Fitting a minibinder to a Pseudomonas DUF1853 protein

A surface that mixes hydrocarbon, hydroxyl groups and charges of both signs poses a chemical problem: a binder must cover the greasy parts without stripping water from polar groups and leaving them unpaired. The helices and loops of this site, on a DUF1853 domain-containing protein from Pseudomonas, presented such a mixture. All structures and binding effects described here were computed, and none was measured in a laboratory.

Target sequence: MQMPLLDRTIRQLRARAFCHAAAEVSGYAHTPSAMAVPYRRLHPNMERDWAKQWRRAFGGTTIASGVREDFFSRFAVLESLFSNPLWRVMSESPVAGYWDQLADTIRVDDRPLDGASGKLTKCVFDRVDWSCFCIHLVLLRTRHRHFEIYRQWEAKNFVQALSWVSLQSPFVFIADAFIGPLQPLFCDMEVDFDLVRSTSWTALSRLQQENLRLLKLSSLAGWLSAQDQQLALLWWNLSPTQRYAELDRLYDCGDGKERLPDAMSNACYQAWRRKRQCWLDHPVALNGFNCGFPHEGLLYRAA

Starting minibinder, 67 residues: MSKDYSFDDLDPKQQEEVRKFKKKNYKEFRKEAKKDFGDLFDEKAFERIWNRYWKFKLEIILEVLLK

Backbone model:
């Protein structure tokens, strides 16, 4: 399937995302000077040139291919990010039927989406990580009747999904630039109260704030190890009642307030673990690209 | 946000629409909680969880309606 060319804005966004992701997985500050340090050691006579190159890259210029390939060899997740179909799906498409054709390329467990399959739908829609977010965008954009059930689901849930993805590294560092191109896709979406018929910026911002608070409380309570931030990705899979039950438990860890019974909290946790296993057992792909579950080096952060 | 809105800032028609929406959401939220927790369902914990859920929803509604 031929993908459209990237818009300049999206190409610049990808360049910035790469810089932040590279800094994150390397454990460096997200600054041009910090990123220049490794290349100063490799190329001591070119230190000033490396800082300048990284400054341009953090500003939106794609970093040189040699630098990217070096990072890909050390951190496979960076290649998965840079090469992800997300960037092309965020770009405009000049070709009629493009989204319909692209939707036909979605695979779950090597099988195409079935318009009637609720099980396959759950496996796709239960993931809101940046690696598979391109699938959500394609399903939101397609007008083919075969995908109508999926499009209707996306229309109801996209703002909340975006609130989670926009908090993931590297997108949290460039959230406004990431969300901006997507605004036309959600400005007409239904929110919980039908008085809101246009952009849901306020709703999105509030959801982001609540999700950040949840991540912070989860980390303080020991639910999220430094090595496994995937629990935050699975909060999407909790029902509203389960999500707020866990939030109530997390408040009890630091506040002494009345809390949910331990048995309820354990049931939520076990439901979440079963869902994570479902994701691992049912790989997803778009246009031949394996949307692998992000498990290395890219962490949720408090902003 | 930097500005706090309250339910009392809504006009009477808006207040009635929000109350109807709240009642509908409470019924749906309670049904889902009983489904999710089964025999582990606890009335006191449920009301606490509901109040936190509704507080979030109402803040969004007020910001949209009164912005």
């Amino acid at each position: 399937m031929q993908m459209p060319l990237l818009d300049r804005t999206i190409r610049q966004l990808r360049a910035r995302a790469f810089c932040h992701a590279a800094a994150e997985v390397s454990g460096y500050a997200h600054t041009p000077s910090a990123m220049a340090v490794p290349y100063r050691r490799l190329h001591p006579n070119m230190e000033r040139d490396w800082a300048k190159q990284w400054r341009r890259a953090f500003g939106g210029t794609t970093i040189a291919s040699g630098v990217r390939e070096d990072f890909f060899s050390r951190f496979a997740v960076l290649e998965s990010l840079f090469s992800n179909p997300l960037w092309r799906v965020m770009s405009e498409s000049p070709v009629a039927g493009y989204w319909d054709q692209l939707a036909d390329t979605i695979r779950v467990d090597d099988r195409p989406l079935d318009g009637a399959s609720g099980k396959l739908t759950k496996c796709v829609f239960d993931r809101v990580d940046w690696s598979c977010f391109c699938i959500h965008l394609v399903l939101l954009r397609t007008r083919h009747r075969h995908f109508e059930i999926y499009r209707q689901w996306e229309a109801k849930n996209f703002v909340q999904a975006l609130s989670w993805v926009s908090l993931q590294s590297p997108f949290v560092f460039i959230a406004d630039a990431f969300i901006g191109p997507l605004q036309p896709l959600f400005c007409d979406m239904e929110v919980d109260f039908d008085l809101v018929r246009s952009t849901s910026w306020t709703a999105l911002s509030r959801l982001q704030q609540e999700n950040l608070r949840l991540l912070k409380l989860s980390s303080l309570a020991g639910w999220l190890s430094a090595q496994d931030q995937q629990l935050a990705l699975l909060w999407w899979n909790l029902s509203p009642t389960q999500r707020y039950a866990e939030l109530d438990r997390l408040y009890d860890c630091g506040d002494g307030k009345e809390r949910l019974p331990d048995a309820m909290s354990n049931a939520c946790y076990q439901a979440w673990r079963r869902k994570r296993q479902c994701w691992l057992d049912h790989p997803v792909a778009l246009n031949g690209f394996n949307c692998g579950f992000p498990h290395e080096g890219l962490l949720y952060r408090a902003a | 946000m930097s500005k706090d809105y309250s339910f009392d800032d809504l006009d009477p028609k808006q207040q009635e629409e929000v109350r109807k929406f709240k009642k509908k959401n409470y019924k749906e939220f309670r049904k889902e909680a009983k489904k999710d927790f089964g025999d582990l369902f606890d009335e006191k914990a449920f009301e606490r969880i509901w109040n936190r859920y509704w507080k979030f929803k109402l803040e969004i509604i007020l910001e949209v309606l009164l912005k």

The starting design had no reliable modelled position on the target. Each mutant was compared with the parent sequence, meaning the best design up to that point. Mutations always refer to the binder.

The mutant p.Phe29Leu + p.Glu59Gln scored below the parent sequence. It shrank an aromatic side chain in helix 1 and removed a charge from helix 2. Neither design docked convincingly, so contacts could not explain the difference, and the mutations were dropped.

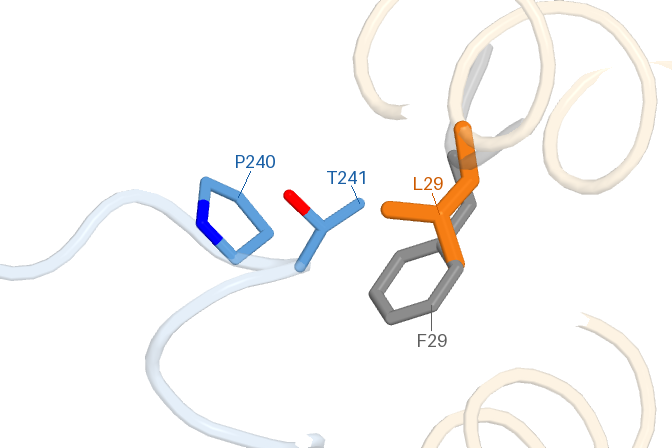
The p.Phe29Leu mutation near target Pro240 and Thr241, with the old side chain gray, the new one orange and target residues blue. Here and below, any dashes link polar atoms that lie close in one sampled model; the text follows the consensus of the predictions, so the two can differ.

Predicted affinity was lower for p.Glu17Tyr + p.Phe37Ile. Helix 1 gained a ring at one position and lost one at another, but the binding arrangement remained too uncertain to interpret.

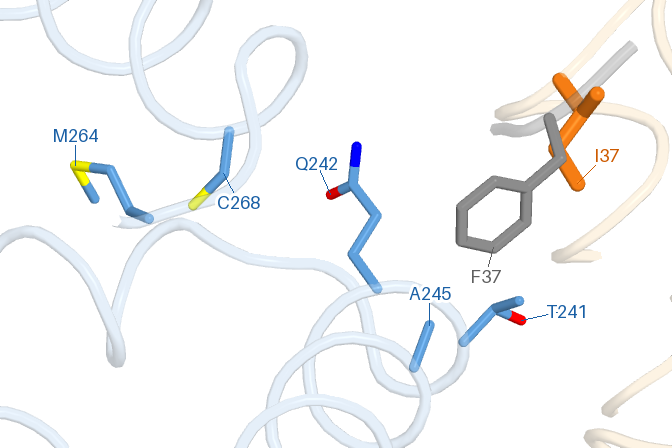
The p.Phe37Ile mutation with target Thr241, Gln242 and Ala245.

The pair p.Ala33Ser + p.Tyr53Asn was disfavored by the calculation. It put a small polar side chain in each helix, again without a dependable complex to show why that mattered. The starting design remained the parent sequence.

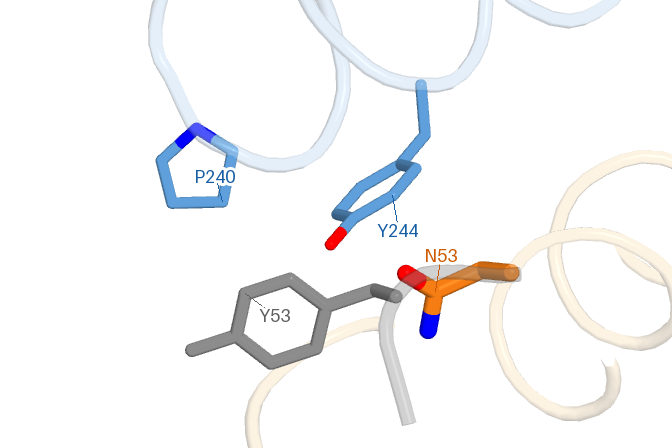
The p.Tyr53Asn mutation beside target Pro240 and Tyr244.

With p.Asp36Asn + p.Lys57Leu + p.Val64Ile, the design was expected to be a stronger binder, and a well-defined complex appeared. Binder Asn36, in helix 1, hydrogen-bonded to target Ser239 and Thr241 and lay against Gln242. In helix 2, Leu57 grazed target Val196 and Ile64 rested on target Val191. An amide can donate as well as accept hydrogen bonds, and both helix 2 mutations added hydrophobic character, so any of the three might have helped. All were carried forward.

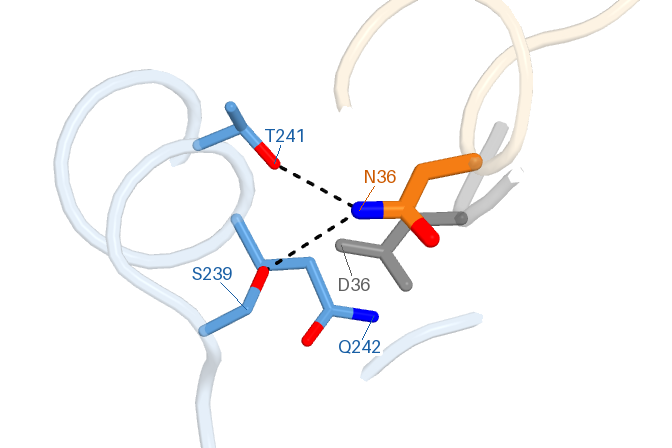
The p.Asp36Asn mutation with target Ser239, Thr241 and Gln242.

The mutant p.Lys3Ala + p.Glu32Arg scored far below the new parent sequence and lost its defined placement. Binder Lys3, in a loop, had only brushed target Arg206, whereas Glu32 in helix 1 had sat against target Thr241. A longer side chain of opposite charge at that closer contact seemed the likelier cause, though it was not tested alone.

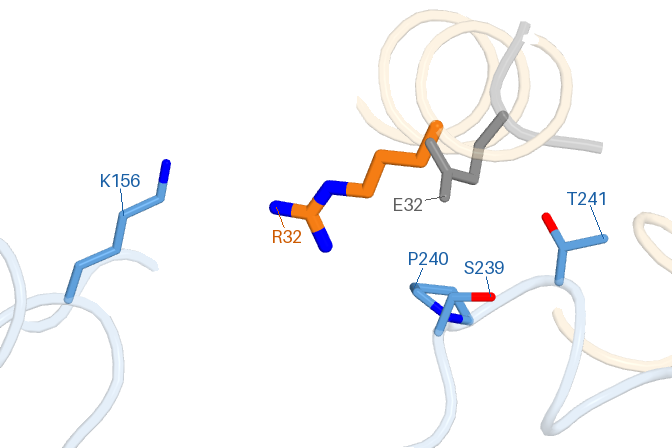
The p.Glu32Arg mutation near target Lys156, Ser239, Pro240 and Thr241.

Predicted affinity was much lower for p.Phe21Ile + p.Tyr53Leu + p.Glu63Gln, which no longer docked reliably. Binder Phe21 in helix 1 had contacted target Phe193. In helix 2, Tyr53 had covered target Pro240 and Tyr244, and Glu63 had formed a salt bridge with target Arg206. Flat rings pack well against proline and other aromatics, so the mutant plausibly sacrificed good packing along with a charge pair.

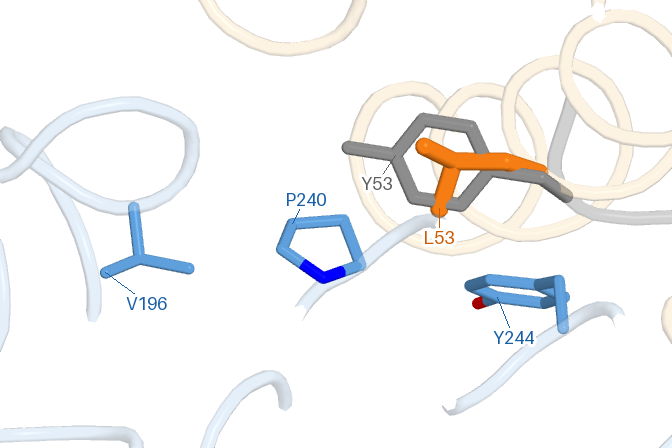
The p.Tyr53Leu mutation with target Val196, Pro240 and Tyr244.

The combination p.Phe21Leu + p.Phe29Met + p.Glu63Tyr was predicted to be very harmful, leaving no credible complex. It disturbed the same contacts with target Phe193 and Arg206, and also replaced binder Phe29, which had lain on target Pro240 and Thr241. Methionine is hydrophobic but flexible, and may have been a poor substitute for a rigid ring. The parent sequence stood.

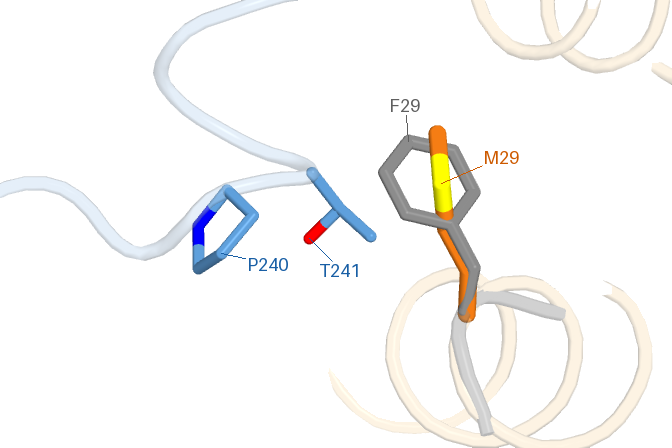
The p.Phe29Met mutation beside target Pro240 and Thr241, with the mutant superimposed on the earlier design's pose.

The calculation favored p.Ile61Phe + p.Lys67Ser, which became the parent sequence. Binder Ile61 in helix 2 had touched target Phe193, while its replacement leaned on Leu195. Terminal Lys67 had lacked a consistent partner, but the compact serine settled against target Thr202. Elsewhere, binder Phe21 met target Leu195, and target Arg206 gained a backbone hydrogen bond with binder Lys3 and a salt bridge with binder Asp4. These scattered changes suggested an adjustment of the whole fit that could not be assigned to either mutation.

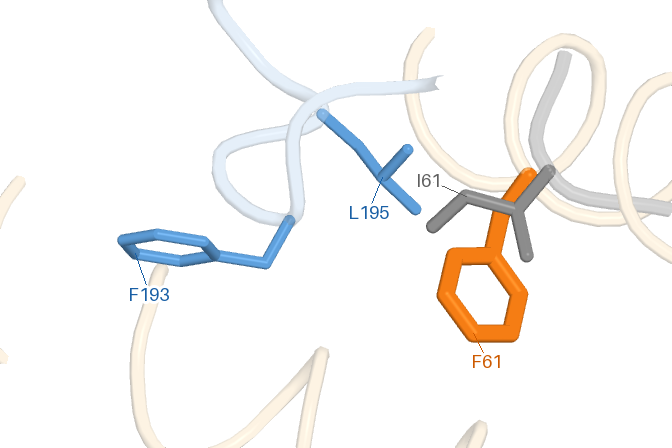
The p.Ile61Phe mutation with target Phe193 and Leu195.

The mutant p.Phe29Gly + p.Glu32Phe was expected to be a much weaker binder, and its position on the target became uncertain. Glycine removed the ring that had covered target Pro240 and Thr241, and it also tends to destabilize helices. Binder Glu32 had been hydrogen-bonding to target Ser239 and Thr241, including the latter's backbone, which a phenylalanine side chain cannot do. Either loss could have mattered.

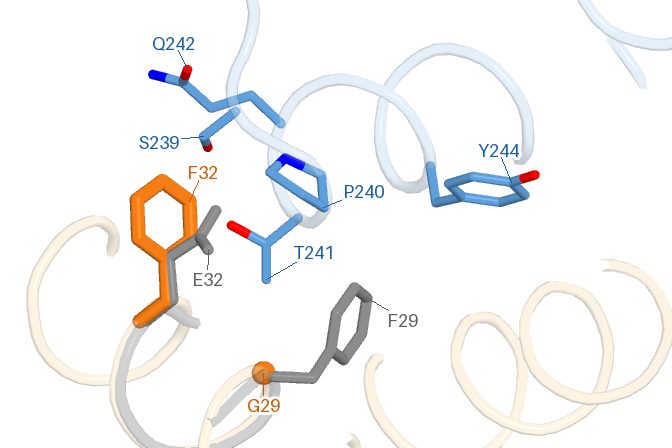
The p.Phe29Gly + p.Glu32Phe mutations near target Ser239, Pro240 and Thr241, overlaid on the earlier design's pose.

For p.Lys20Ala + p.Phe37Tyr, predicted affinity was lower. Neither residue at binder position 20 engaged the target consistently. Further along helix 1, Phe37 had packed against target Ala245, whereas Tyr37 only skimmed Thr241, Gln242 and Ala245. The ring seemed more loosely seated in this mutant, although an indirect effect of losing the lysine was also possible. Neither mutation was kept.

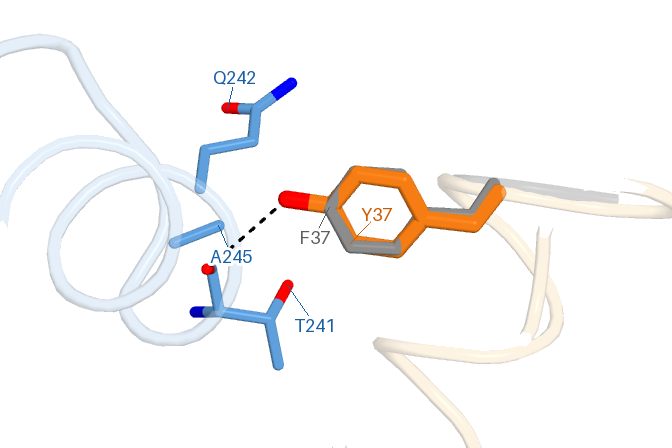
The p.Phe37Tyr mutation with target Thr241, Gln242 and Ala245.

The pair p.Ala33Ile + p.Arg48Pro was strongly disfavored, with no trustworthy complex remaining. Binder Ala33 had fitted against target Thr241, where a branched side chain might have been crowded. Binder Arg48 had made a salt bridge with target Asp248. Proline removed that charge and, lacking a backbone NH, probably also distorted helix 2.

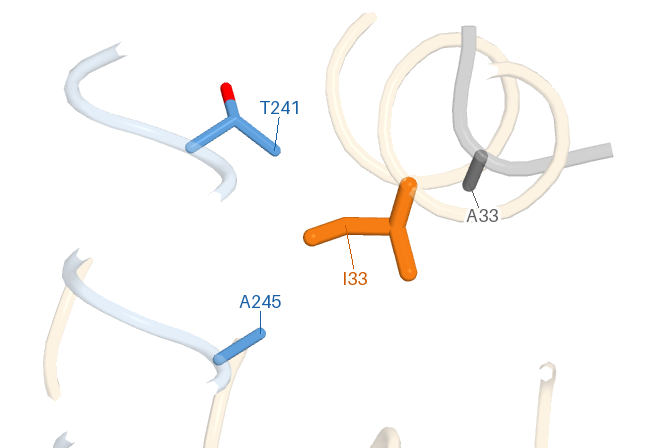
The p.Ala33Ile mutation beside target Thr241 and Ala245.

The mutant p.Arg48Ser + p.Arg52Ala + p.Ile60Phe scored far below the parent sequence and lacked a settled binding mode. Both helix 2 arginines had paired with target Asp248, and Arg52 had also stretched across target Tyr244, Leu247 and Tyr251. Binder Ile60 had nestled among target Ala203, Arg206 and Leu207. Abandoning the aspartate, overfilling the isoleucine's niche, or both could have accounted for the result.

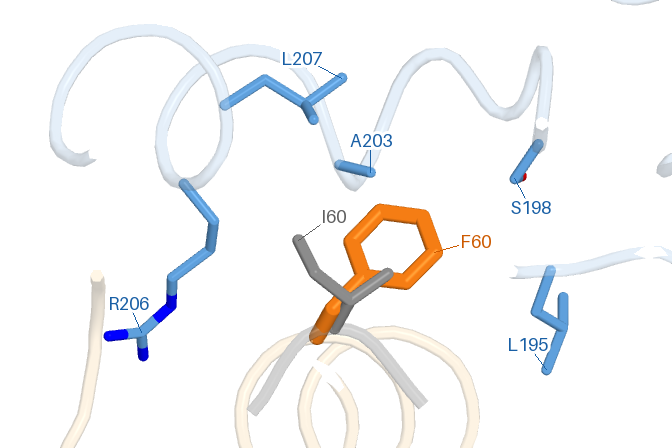
The p.Ile60Phe mutation near target Ala203, Arg206 and Leu207, with the mutant placed on the earlier design's pose.

The set p.Phe21Tyr + p.Lys35Arg + p.Ala45Gln + p.Phe61Ile was predicted to be helpful and was carried forward. Binder Phe21 had rested on target Leu195; Tyr21 instead lay against Val196 and hydrogen-bonded to its backbone, a plausible benefit of keeping the ring while adding a hydroxyl. In helix 2, Gln45 just reached target Asp248, where alanine had made no lasting contact. Position 35 still had no regular partner, and the restored Ile61 kept the contact with target Leu195, so a ring was not required there. Binder Phe56 gained packing on target Leu207, while Glu32 lost its hydrogen bond to the target Thr241 backbone. No single mutation could be given the credit.

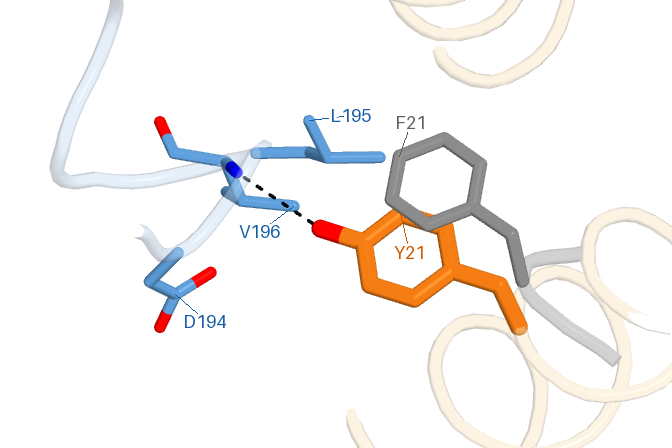
The p.Phe21Tyr mutation with target Asp194, Leu195 and Val196.

Predicted affinity was higher for p.Phe37Tyr + p.Phe41Met, which became the parent sequence. Binder Tyr37 kept the old contact with target Ala245 and extended it to Gln242. In the neighboring loop, Met41 lightly touched target Ala245, where Phe41 had had no steady partner. Binder Asn36 also gained packing on target Gln242, and Gln45 formed a hydrogen bond with target Asp248. The same tyrosine had appeared earlier in a disfavored mutant, so its value may have depended on its surroundings, or the accompanying mutations may have decided both results.

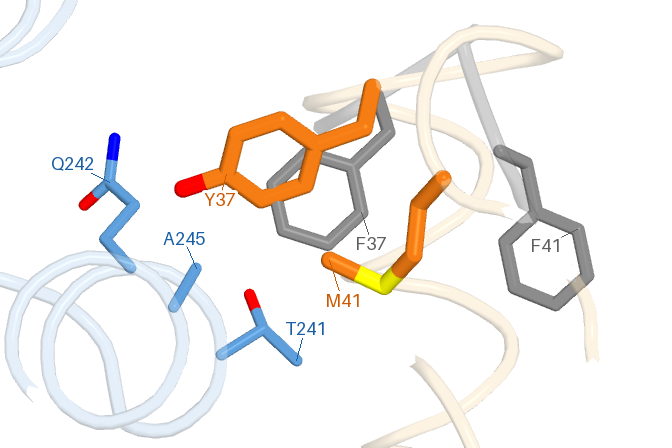
The p.Phe37Tyr + p.Phe41Met mutations with target Thr241, Gln242 and Ala245.

The calculation strongly disfavored p.Phe29Ala + p.Tyr53Trp + p.Ile64Met, which could not be placed with confidence. Binder Phe29 and Tyr53 had both packed on target Pro240, as well as on Thr241 and Tyr244 respectively. Shrinking one ring and enlarging the other probably spoiled that shared fit, although replacing Ile64, by then resting on target Ser200, could have contributed.

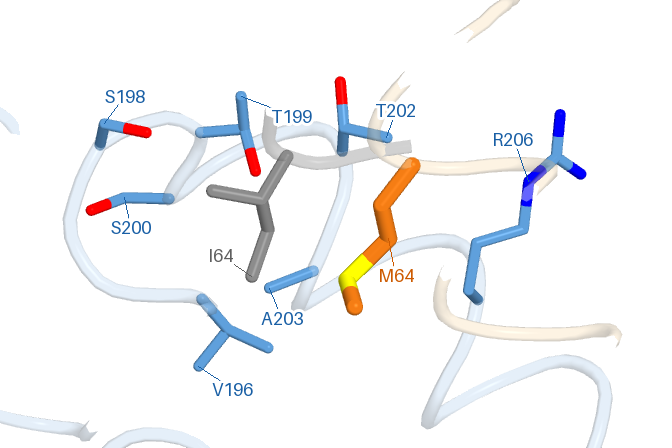
The p.Ile64Met mutation near target Ser200, Thr202 and Ala203.

The mutant p.Asp4Glu + p.Glu32Leu + p.Glu63Gln was expected to be a weaker binder and was not kept. Binder position 4 made no sustained contact before or after. Leu32 still packed on target Thr241 but lacked the glutamate's hydrogen bonds to Ser239 and Thr241, and Gln63 touched target Arg206 without the salt bridge. Binder Arg48 gained packing on target Asp248, while Gln45 lost its hydrogen bond there and Ile64 left target Ser200. Mere contact apparently did not make up for polar pairing.

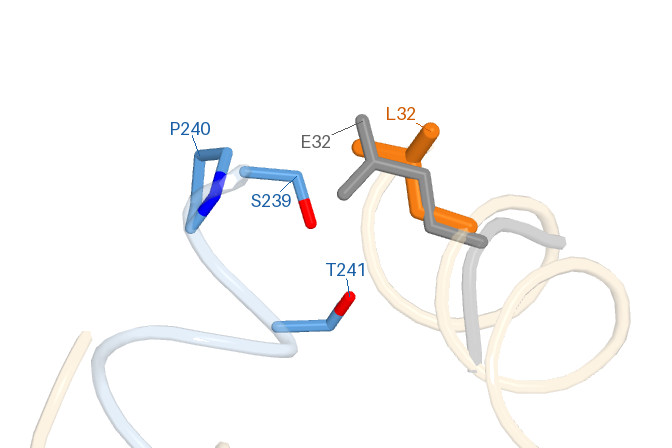
The p.Glu32Leu mutation beside target Ser239, Pro240 and Thr241.

The best design overall was therefore the one that had acquired p.Phe37Tyr + p.Phe41Met. It scored far above the start and had a confidently modelled interface.

Final sequence: MSKDYSFDDLDPKQQEEVRKYKKKNYKEFRKEAKRNYGDLMDEKQFERIWNRYWKFLLEIILEILLS

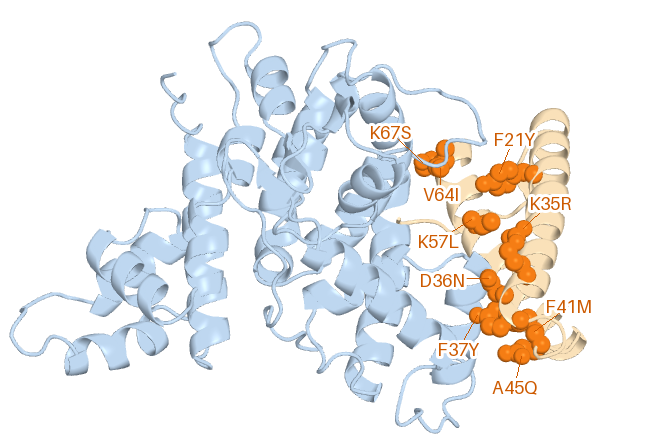
The whole final complex, with the target pale blue, the binder pale orange and side chains that differ from the start as orange spheres.

Because mutations came in groups, the preferences at individual positions remained inferences. The predictions favored aromatic binder residues Phe29 and Tyr53 over target Pro240, with the small Ala33 against target Thr241. They favored hydrogen-bonding side chains, Glu32 and Asn36, around target Ser239 and Thr241. They also favored complementary charges: binder Arg48 and Arg52, supported by Gln45, at target Asp248, and binder Glu59 and Glu63 at target Arg206.

Hydrophobic packing completed the modelled interface. Binder Ile49 covered target Tyr244 and Ala245, Phe56 and Ile60 met target Leu207, and Ile64 lay on target Ser200, while Tyr21 and Tyr37 rested on target Val196 and Ala245 respectively. The calculations argued against designs that replaced the rings at binder positions 29 and 53, added bulk at 33 or 60, put proline or glycine into the contacting helices, or removed the polar partners of target Ser239, Thr241, Arg206 and Asp248.